The binder covers a patch of a DUF6705 family protein from Chitinophaga where several β-strands meet their neighboring loops. This surface mixes nonpolar side chains with polar and charged ones.

The target sequence, which may be one domain of the protein, is: MKTIFFLAFMLLSNLAFAQKRVAAPELAPFAGTWEYTENNQTFRIELKLGTLAMSGVTVDVLEGRLIYSANKKVVQNTLDSPKPNITNGILADKSTSVNKVQFFFHDAVKGKNGDGFLEFVPGTNDKLLWTLNNREIVSSGETVDYGFSVPVKATLRKLK

The starting design, a 63-residue minibinder with three helices, is: MEEEVDKLIEKLKRYGSKLPPLAQKYIIMYKRVKNFLDEEELKKVLEAVYKELKAALEELESQ

Folding the sequences together gives this model.
């Protein structure tokens, strides 16, 4: 009898230290390098799979970095930054489609934060629509600069 | 506790880009995971989210 209770206690102890992972294999098609090149602009993002942890729970996310050039000038380049500036990319809603991701964006040039969507163009696996929410309402009712230093909308093609 | 977190999220939506990055992380994670967690796991997440969002709201309101 005591041997059975001892084994159950050891099993319960392992469960107390177990961490929960919310897997998102549906994010894998988003990983890679994506680029828009038109109108004297080059906008490239590099997306990688990562994890986000809180309170013993981890969730699969996308993280990313970018380079944006306009008129032969580099406007923002985070490709070699130790921190990604595209973070916490998760499926927008499990009840809708697995081809759309919501993400948080930090504009390193303007020092401001925003959010957006990455969505596959319907019927494709090599064209990704980048969208940033360009509307901002401050808590005090005061308007702040709405612009970002990168395109708020662009259709990206997969490079690899 | 879930109702309280939802109310905090609604209040915080008004702050836009002023919302602290950590609070945005907690909102996004909560929305992603809440339908995949059991009751005990959800309670732990809700407690962490509540504390972070409450602290963020208090900081924003002090400005």
């Amino acid at each position: 009898m005591k041997t059975i209770f001892f084994l159950a206690f050891m099993l319960l102890s392992n469960l107390a230290f177990a961490q929960k992972r919310v897997a998102a294999p549906e994010l894998a098609p988003f990983a890679g390098t994506w680029e828009y090149t038109e109108n004297n602009q080059t906008f490239r993002i590099e997306l990688k799979l990562g994890t986000l942890a809180m309170s013993g729970v981890t969730v699969d996310v996308l993280e990313g970095r970018l380079i944006y050039s306009a008129n032969k000038k580099v406007v923002q380049n985070t490709l070699d930054s130790p921190k990604p500036n595209i973070t916490n990319g998760i499926l927008a809603d499990k009840s809708t489609s697995v081809n759309k991701v919501q993400f948080f964006f930090h504009d390193a040039v303007k020092g401001k934060n925003g959010d957006g969507f990455l969505e596959f163009v319907p019927g494709t696996n090599d064209k990704l629509l980048w969208t940033l929410n360009n509307r901002e309402i401050v808590s005090s009712g005061e308007t702040v600069d709405y612009g970002f230093s990168v395109p708020v909308k662009a259709t990206l093609r997969k490079l690899k | 506790m879930e109702e309280e977190v939802d109310k905090l999220i609604e209040k915080l939506k008004r702050y836009g880009s002023k919302l602290p990055p950590l609070a945005q992380k907690y909102i996004i994670m909560y929305k992603r995971v809440k339908n995949f967690l059991d009751e005990e796991e959800l309670k732990k997440v809700l407690e962490a989210v509540y504390k972070e969002l409450k602290a963020a709201l208090e900081e924003l309101e002090s400005q």

All structures and binding outcomes described here are computed predictions, not measurements. Each variant is made from the best design so far, called the parent, and compared with it. Mutations are always in the binder, and target residues are marked as such. The first parent is the starting design, whose placement on the target is uncertain.

## Variant 1

Y26→H + V33→Y + K44→P is predicted to impair binding. Positions 26 and 33 lie in helix 2, and position 44 in helix 3. Proline lacks the backbone NH that a helix uses for hydrogen bonding, so it could be disruptive, but neither design is placed reliably enough to compare contacts. The parent stays.

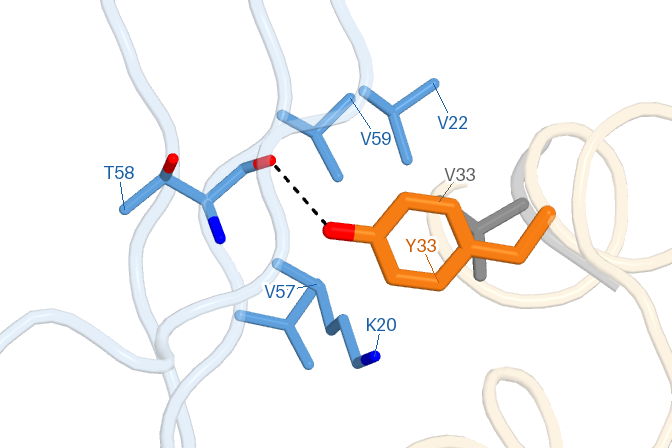
V33→Y near target V22, V57 and V59, with the old side chain gray, the new one orange and target residues blue. In every panel, a dashed line is a polar contact in that particular model; the discussion ignores those that don't recur across predictions.

## Variant 2

G16→D + Q24→K + V45→L gives a poorer predicted binder and is dropped. It replaces a flexible loop glycine with an acid, adds positive charge to helix 2 and enlarges a nonpolar side chain in helix 3. With no dependable interface before or after, the loss cannot be traced to any one mutation.

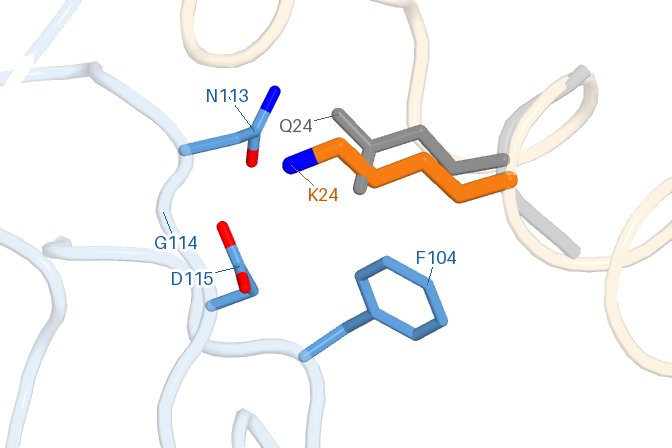
Q24→K with target F104, N113 and D115.

## Variant 3

For K25→Y + Y26→R + E41→T, the predicted effect is negative. An aromatic ring and a positive charge effectively trade places in helix 2, while helix 3 loses an acid. The binder's position remains unresolved, so contacts offer no explanation, and the parent is kept.

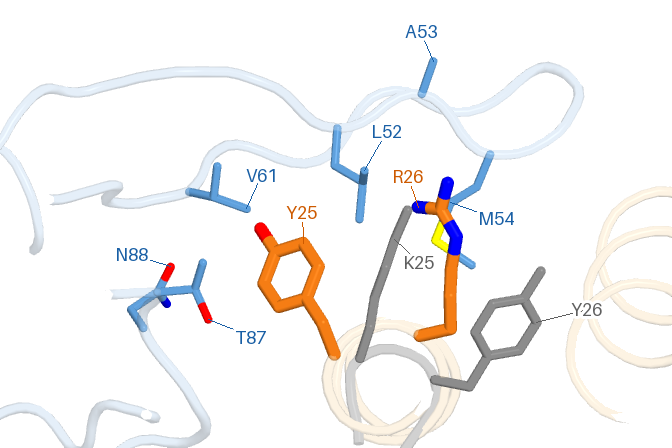
K25→Y + Y26→R with target L52, M54, V61 and N88.

## Variant 4

Y15→L is predicted to be neutral and is not adopted. Leucine keeps this helix 1 position hydrophobic while removing the ring and hydroxyl. Because neither design docks convincingly, the tie says little about what a formed interface would need here.

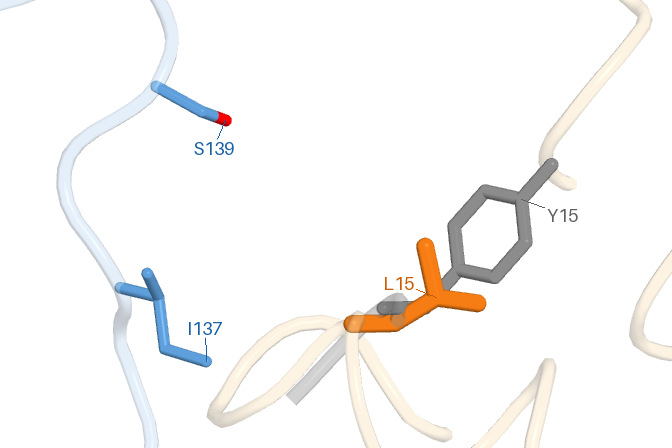
Y15→L with target I137 and S139.

## Variant 5

Y15→F + K25→Y + Y26→W leaves predicted binding about the same. Helix 1 loses a hydroxyl and helix 2 gains aromatic bulk. Large rings can bury a lot of surface, but these do not settle the binder onto the target, and the starting design remains the parent.

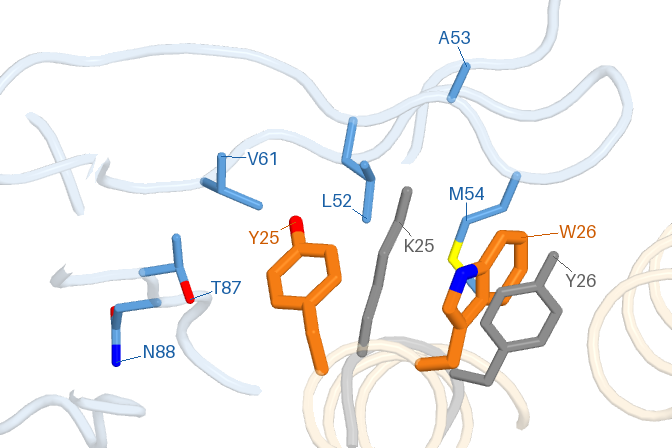
K25→Y + Y26→W with target L52, A53, M54 and V61.

## Variant 6

The predicted effect of K18→T is negligible. A long, positive side chain in the loop between helices 1 and 2 becomes short and uncharged. There are still no trustworthy contacts to inspect, and K18 stays.

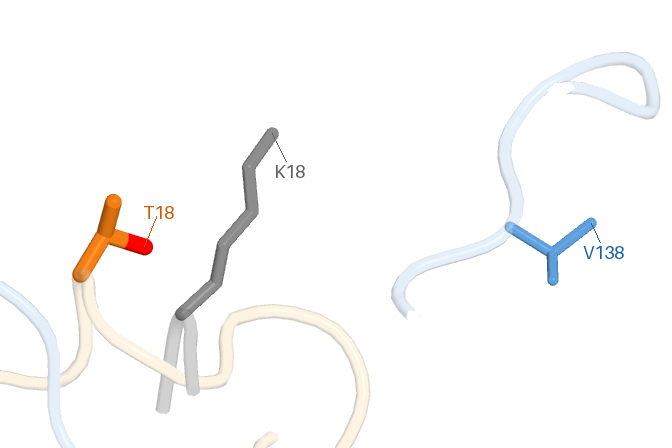
K18→T with target V138.

## Variant 7

Y15→F + R32→E + E41→Q is predicted to be deleterious and is discarded. Each helix changes, most drastically helix 2, where the charge at position 32 is reversed. That reversal is a plausible cause, but it is not tested alone and the docking remains uncertain.

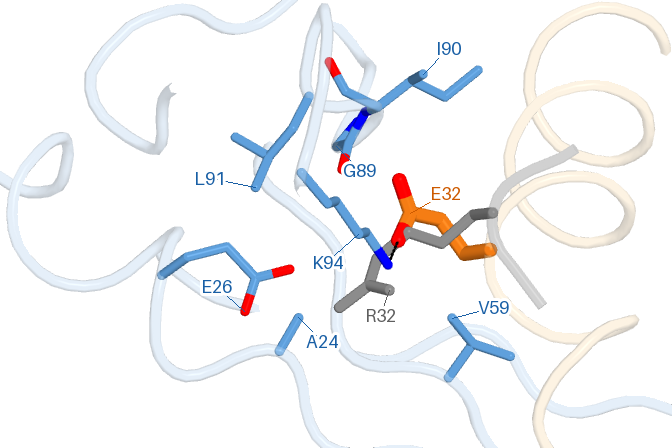
R32→E with target E26, V59, I90 and K94.

## Variant 8

With I28→A + R32→K, the design is a poorer predicted binder. Helix 2 loses hydrophobic bulk at 28 and keeps its charge at 32, although lysine offers fewer hydrogen-bond donors than arginine. No reliable binding geometry is available to separate these effects. Neither mutation is kept.

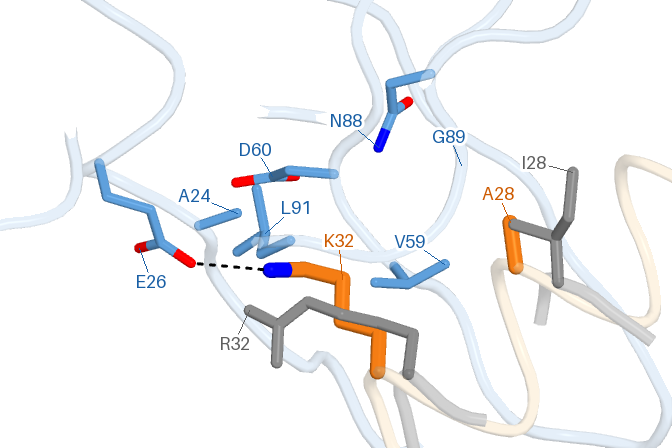
I28→A + R32→K with target E26, V59, D60 and G89.

## Variant 9

S17→G + A48→P is predicted to improve binding, and this variant becomes the parent. The binder now has a defined position on the target. G17, in the loop, lightly touches target N113 and G114, while P48, in helix 3, grazes target S55.

Such faint contacts do not explain the gain. Glycine may let the loop adopt a new shape, and proline may bend the helix, but these are inferences, and neither mutation can be credited separately.

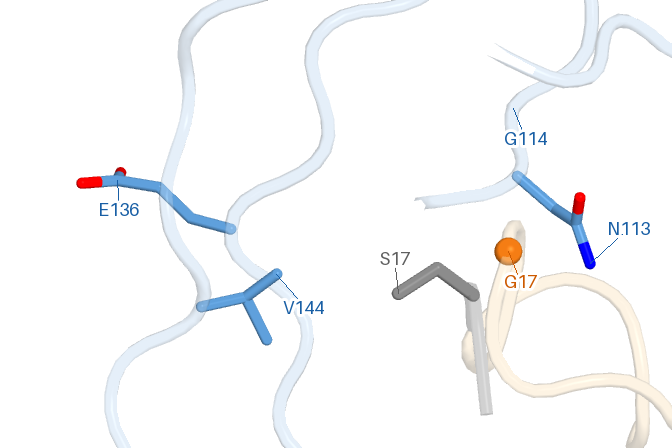
S17→G with target N113, G114 and E136.

## Variant 10

F36→Y is predicted to be neutral. Either ring at this helix 2 position rests against target V22. The tyrosine variant adds a backbone hydrogen bond to target K20, while binder E41 loses its packing against that lysine. The gain and loss may offset each other, and F36 is retained.

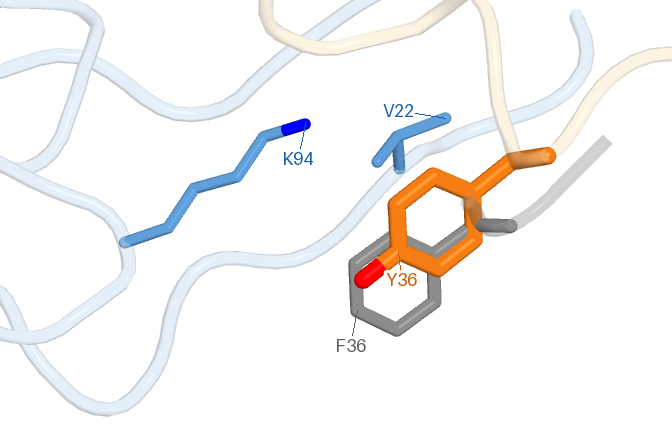
F36→Y with target V22 and K94.

## Variant 11

P21→V + M29→F + E41→Q yields a better predicted binder, and all three mutations carry forward. In helix 2, M29 already lies against target L52, A53, M54 and V59; F29 keeps these contacts and also reaches target V57. A broad, rigid ring plausibly suits this nonpolar strand surface.

V21 brushes target N113, where proline had no steady contact, and binder K13 and I27 gain packing against target L91. In helix 3, Q41 gives up the salt bridge to target K20 and only skims that residue and target V57. Better hydrophobic packing may outweigh the lost charge pair, though no mutation is isolated.

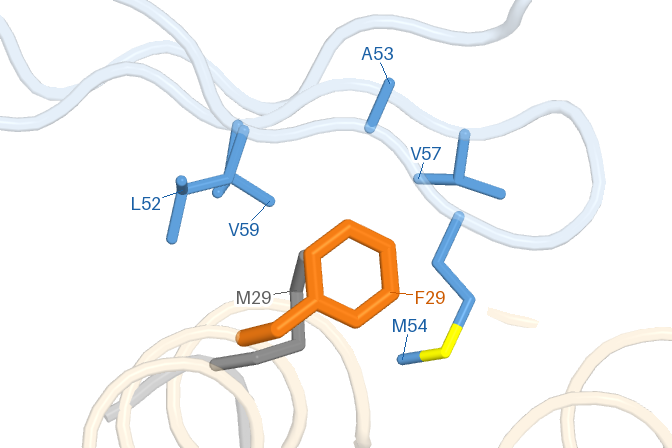
M29→F with target L52, A53, M54, V57 and V59.

## Variant 12

K18→M has a negative predicted effect. The loop lysine makes only glancing contact with target R135 and E136, whereas methionine settles against target I137. The added packing does not explain the result, a reminder that a new contact need not make a better design. K18 stays.

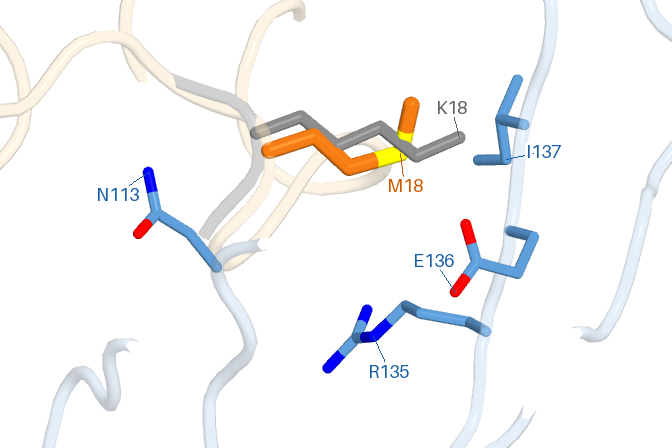
K18→M with target R135, E136 and I137.

## Variant 13

Y15→V + L19→M + R32→K is predicted to impair binding severely and is rejected. The binder no longer has a reliable placement. In the parent, Y15 only grazes target R135, and L19 only grazes target L91 and N113.

R32 does much more: it forms a salt bridge with target E26, lies against target V59 and I90, and hydrogen-bonds to target N88 and the backbone of target D60. Lysine probably cannot reproduce the network made by arginine's flat guanidinium group, although the other mutations may also disturb helix 1 or the loop.

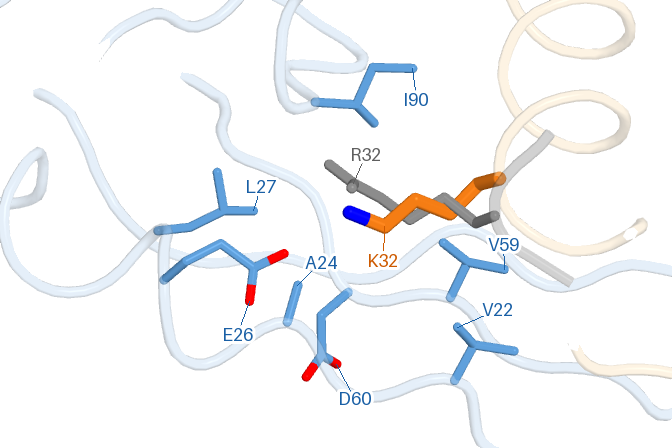
R32→K with target E26, V59, D60 and I90.

## Variant 14

F29→Y + F36→S + V45→I is predicted to be deleterious. Y29 gains a hydrogen bond to the backbone of target M54 but loses packing with target L52 and A53. S36 still meets target V22 but lacks the parent's backbone hydrogen bond to target K20. I45 keeps a faint contact with target S55 and loses that with target M54.

Elsewhere, binder K13 and I27 leave target L91, and R32 loses its bond to target D60. The added hydroxyls may suit these nonpolar surfaces poorly, but the cause is not isolated. The parent stands.

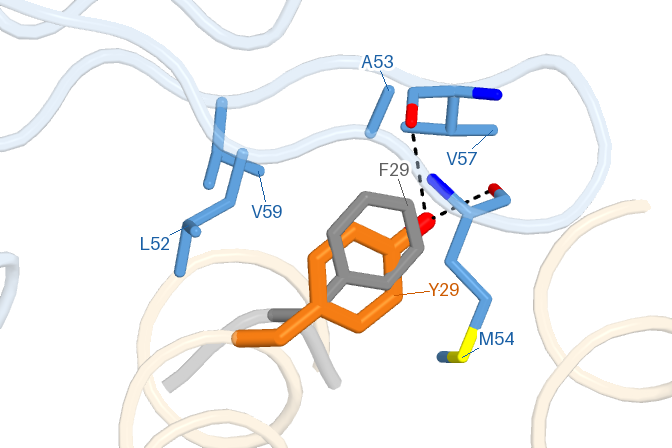
F29→Y with target L52, A53, M54, V57 and V59.

## Variant 15

G16→P makes a poorer predicted binder and is not kept. The loop glycine sits lightly against target L91, F104, D115 and R135; with proline, the docking becomes uncertain. The loop may need glycine's small size or backbone freedom, which would also fit the loss in variant 2, where G16→D is among the mutations.

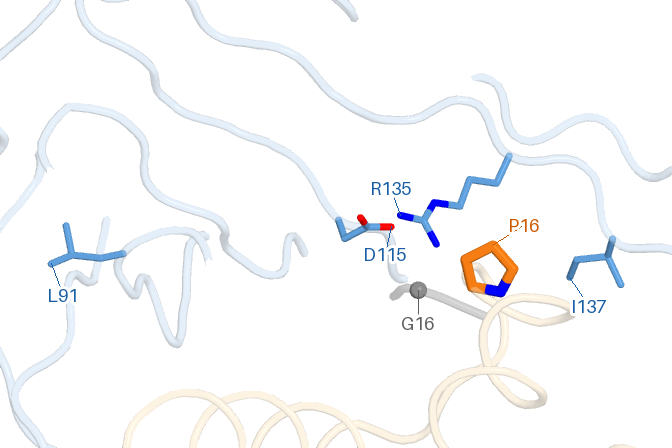
G16→P with target L91, D115, R135 and I137.

## Variant 16

Q24→E is predicted to improve binding greatly, giving a new parent. Glutamate has nearly the shape of glutamine and preserves this helix 2 position's packing against target F104. It adds a salt bridge with target R135 and a hydrogen bond to target N113.

The binder also shifts. G17 and L19 gain backbone hydrogen bonds to target N113, and V21 meets target F104. Binder K13 and K25 lose packing with target L91 and L52, respectively, and G17 loses a backbone bond to target D115. This single mutation earns the credit, probably because its negative charge anchors the binder at the target's arginine. The opposite charge, Q24→K, is part of the poorer variant 2, consistent with that reading.

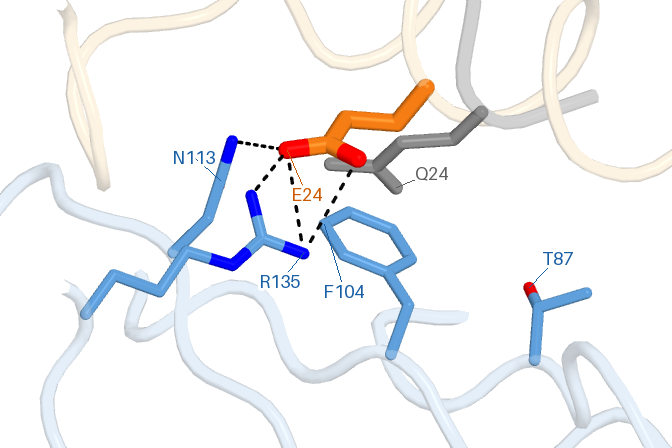
Q24→E with target F104, N113 and R135.

## Variant 17

The predicted effect of G17→R + R32→E is negative. R17 keeps the backbone bond to target N113 and adds contacts with target I137 and the backbone of target D145, but brings its positive charge close to target K112. E32 still touches target V59 and trades the bond to target D60 for packing and hydrogen bonds at target I90 and L91.

Binder E24 also loses its bond to target N113, and L37 its packing against target K20. Repulsion and these losses may outweigh the new contacts, so the parent keeps G17 and R32.

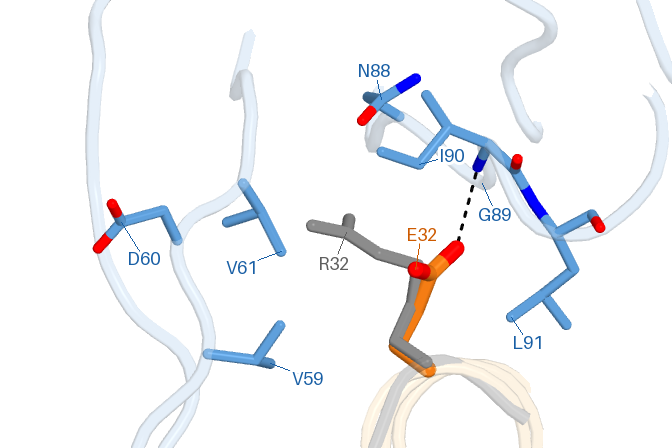
R32→E with target V59, D60, I90 and L91.

## Variant 18

Y26→H + F36→E is predicted to make little difference and is not adopted. H26 still lies against target M54, and E36 keeps contact with target V22 while adding a salt bridge to target K94. Binder R32 gains a hydrogen bond to target N88, and Q41 gains packing with target K20. However, F29 loses target T58, and V33 loses target V57 and V59. These gains and losses may roughly cancel.

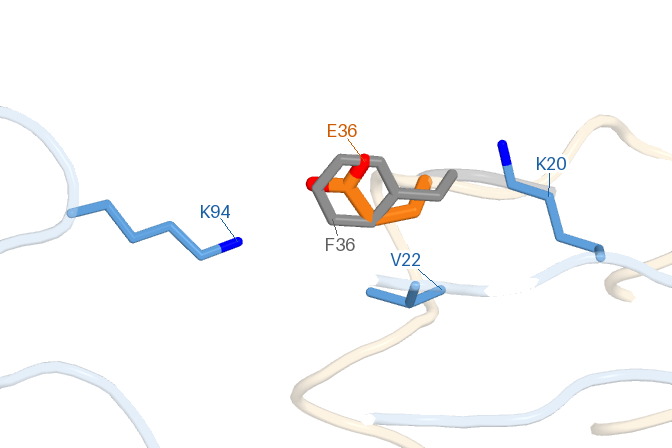
F36→E with target K20, V22 and K94.

## The resulting design

The best design is variant 16, a far better predicted binder than the start, with a confidently modelled interface. It carries S17→G + P21→V + Q24→E + M29→F + E41→Q + A48→P.

Its sequence is: MEEEVDKLIEKLKRYGGKLPVLAEKYIIFYKRVKNFLDEEQLKKVLEPVYKELKAALEELESQ

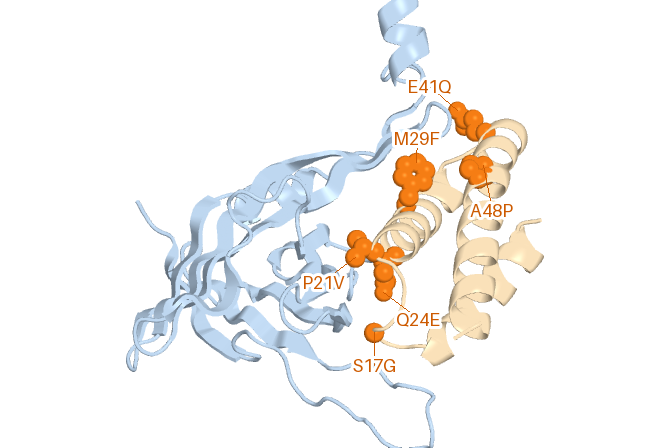
The whole final complex, with the target pale blue, the binder pale orange and side chains that differ from the start as orange spheres.

## What this target wants

The predictions most clearly favor glutamate at binder position 24, pairing with target R135 and hydrogen-bonding to target N113. Nearby, they favor glycines at 16 and 17, in a loop whose backbone bonds to those same target residues.

Helix 2 carries most of the modelled packing, mainly through nonpolar side chains. V21 and I28 meet target F104, while F29 and V33 cover the strand surface around target V57 and V59. Binder Y26, P48 and V49 gather around target M54. The predictions also favor arginine at 32, reaching the backbone of target D60, although the evidence for G17, V21, F29, R32 and P48 comes from combined mutations.

Position 36 tolerates tyrosine, or glutamate alongside histidine at 26, with no predicted gain. The predictions argue against proline at 16 and methionine at 18 and, less directly, against positive charge at 17 or 24, tyrosine at 29, and lysine or glutamate at 32.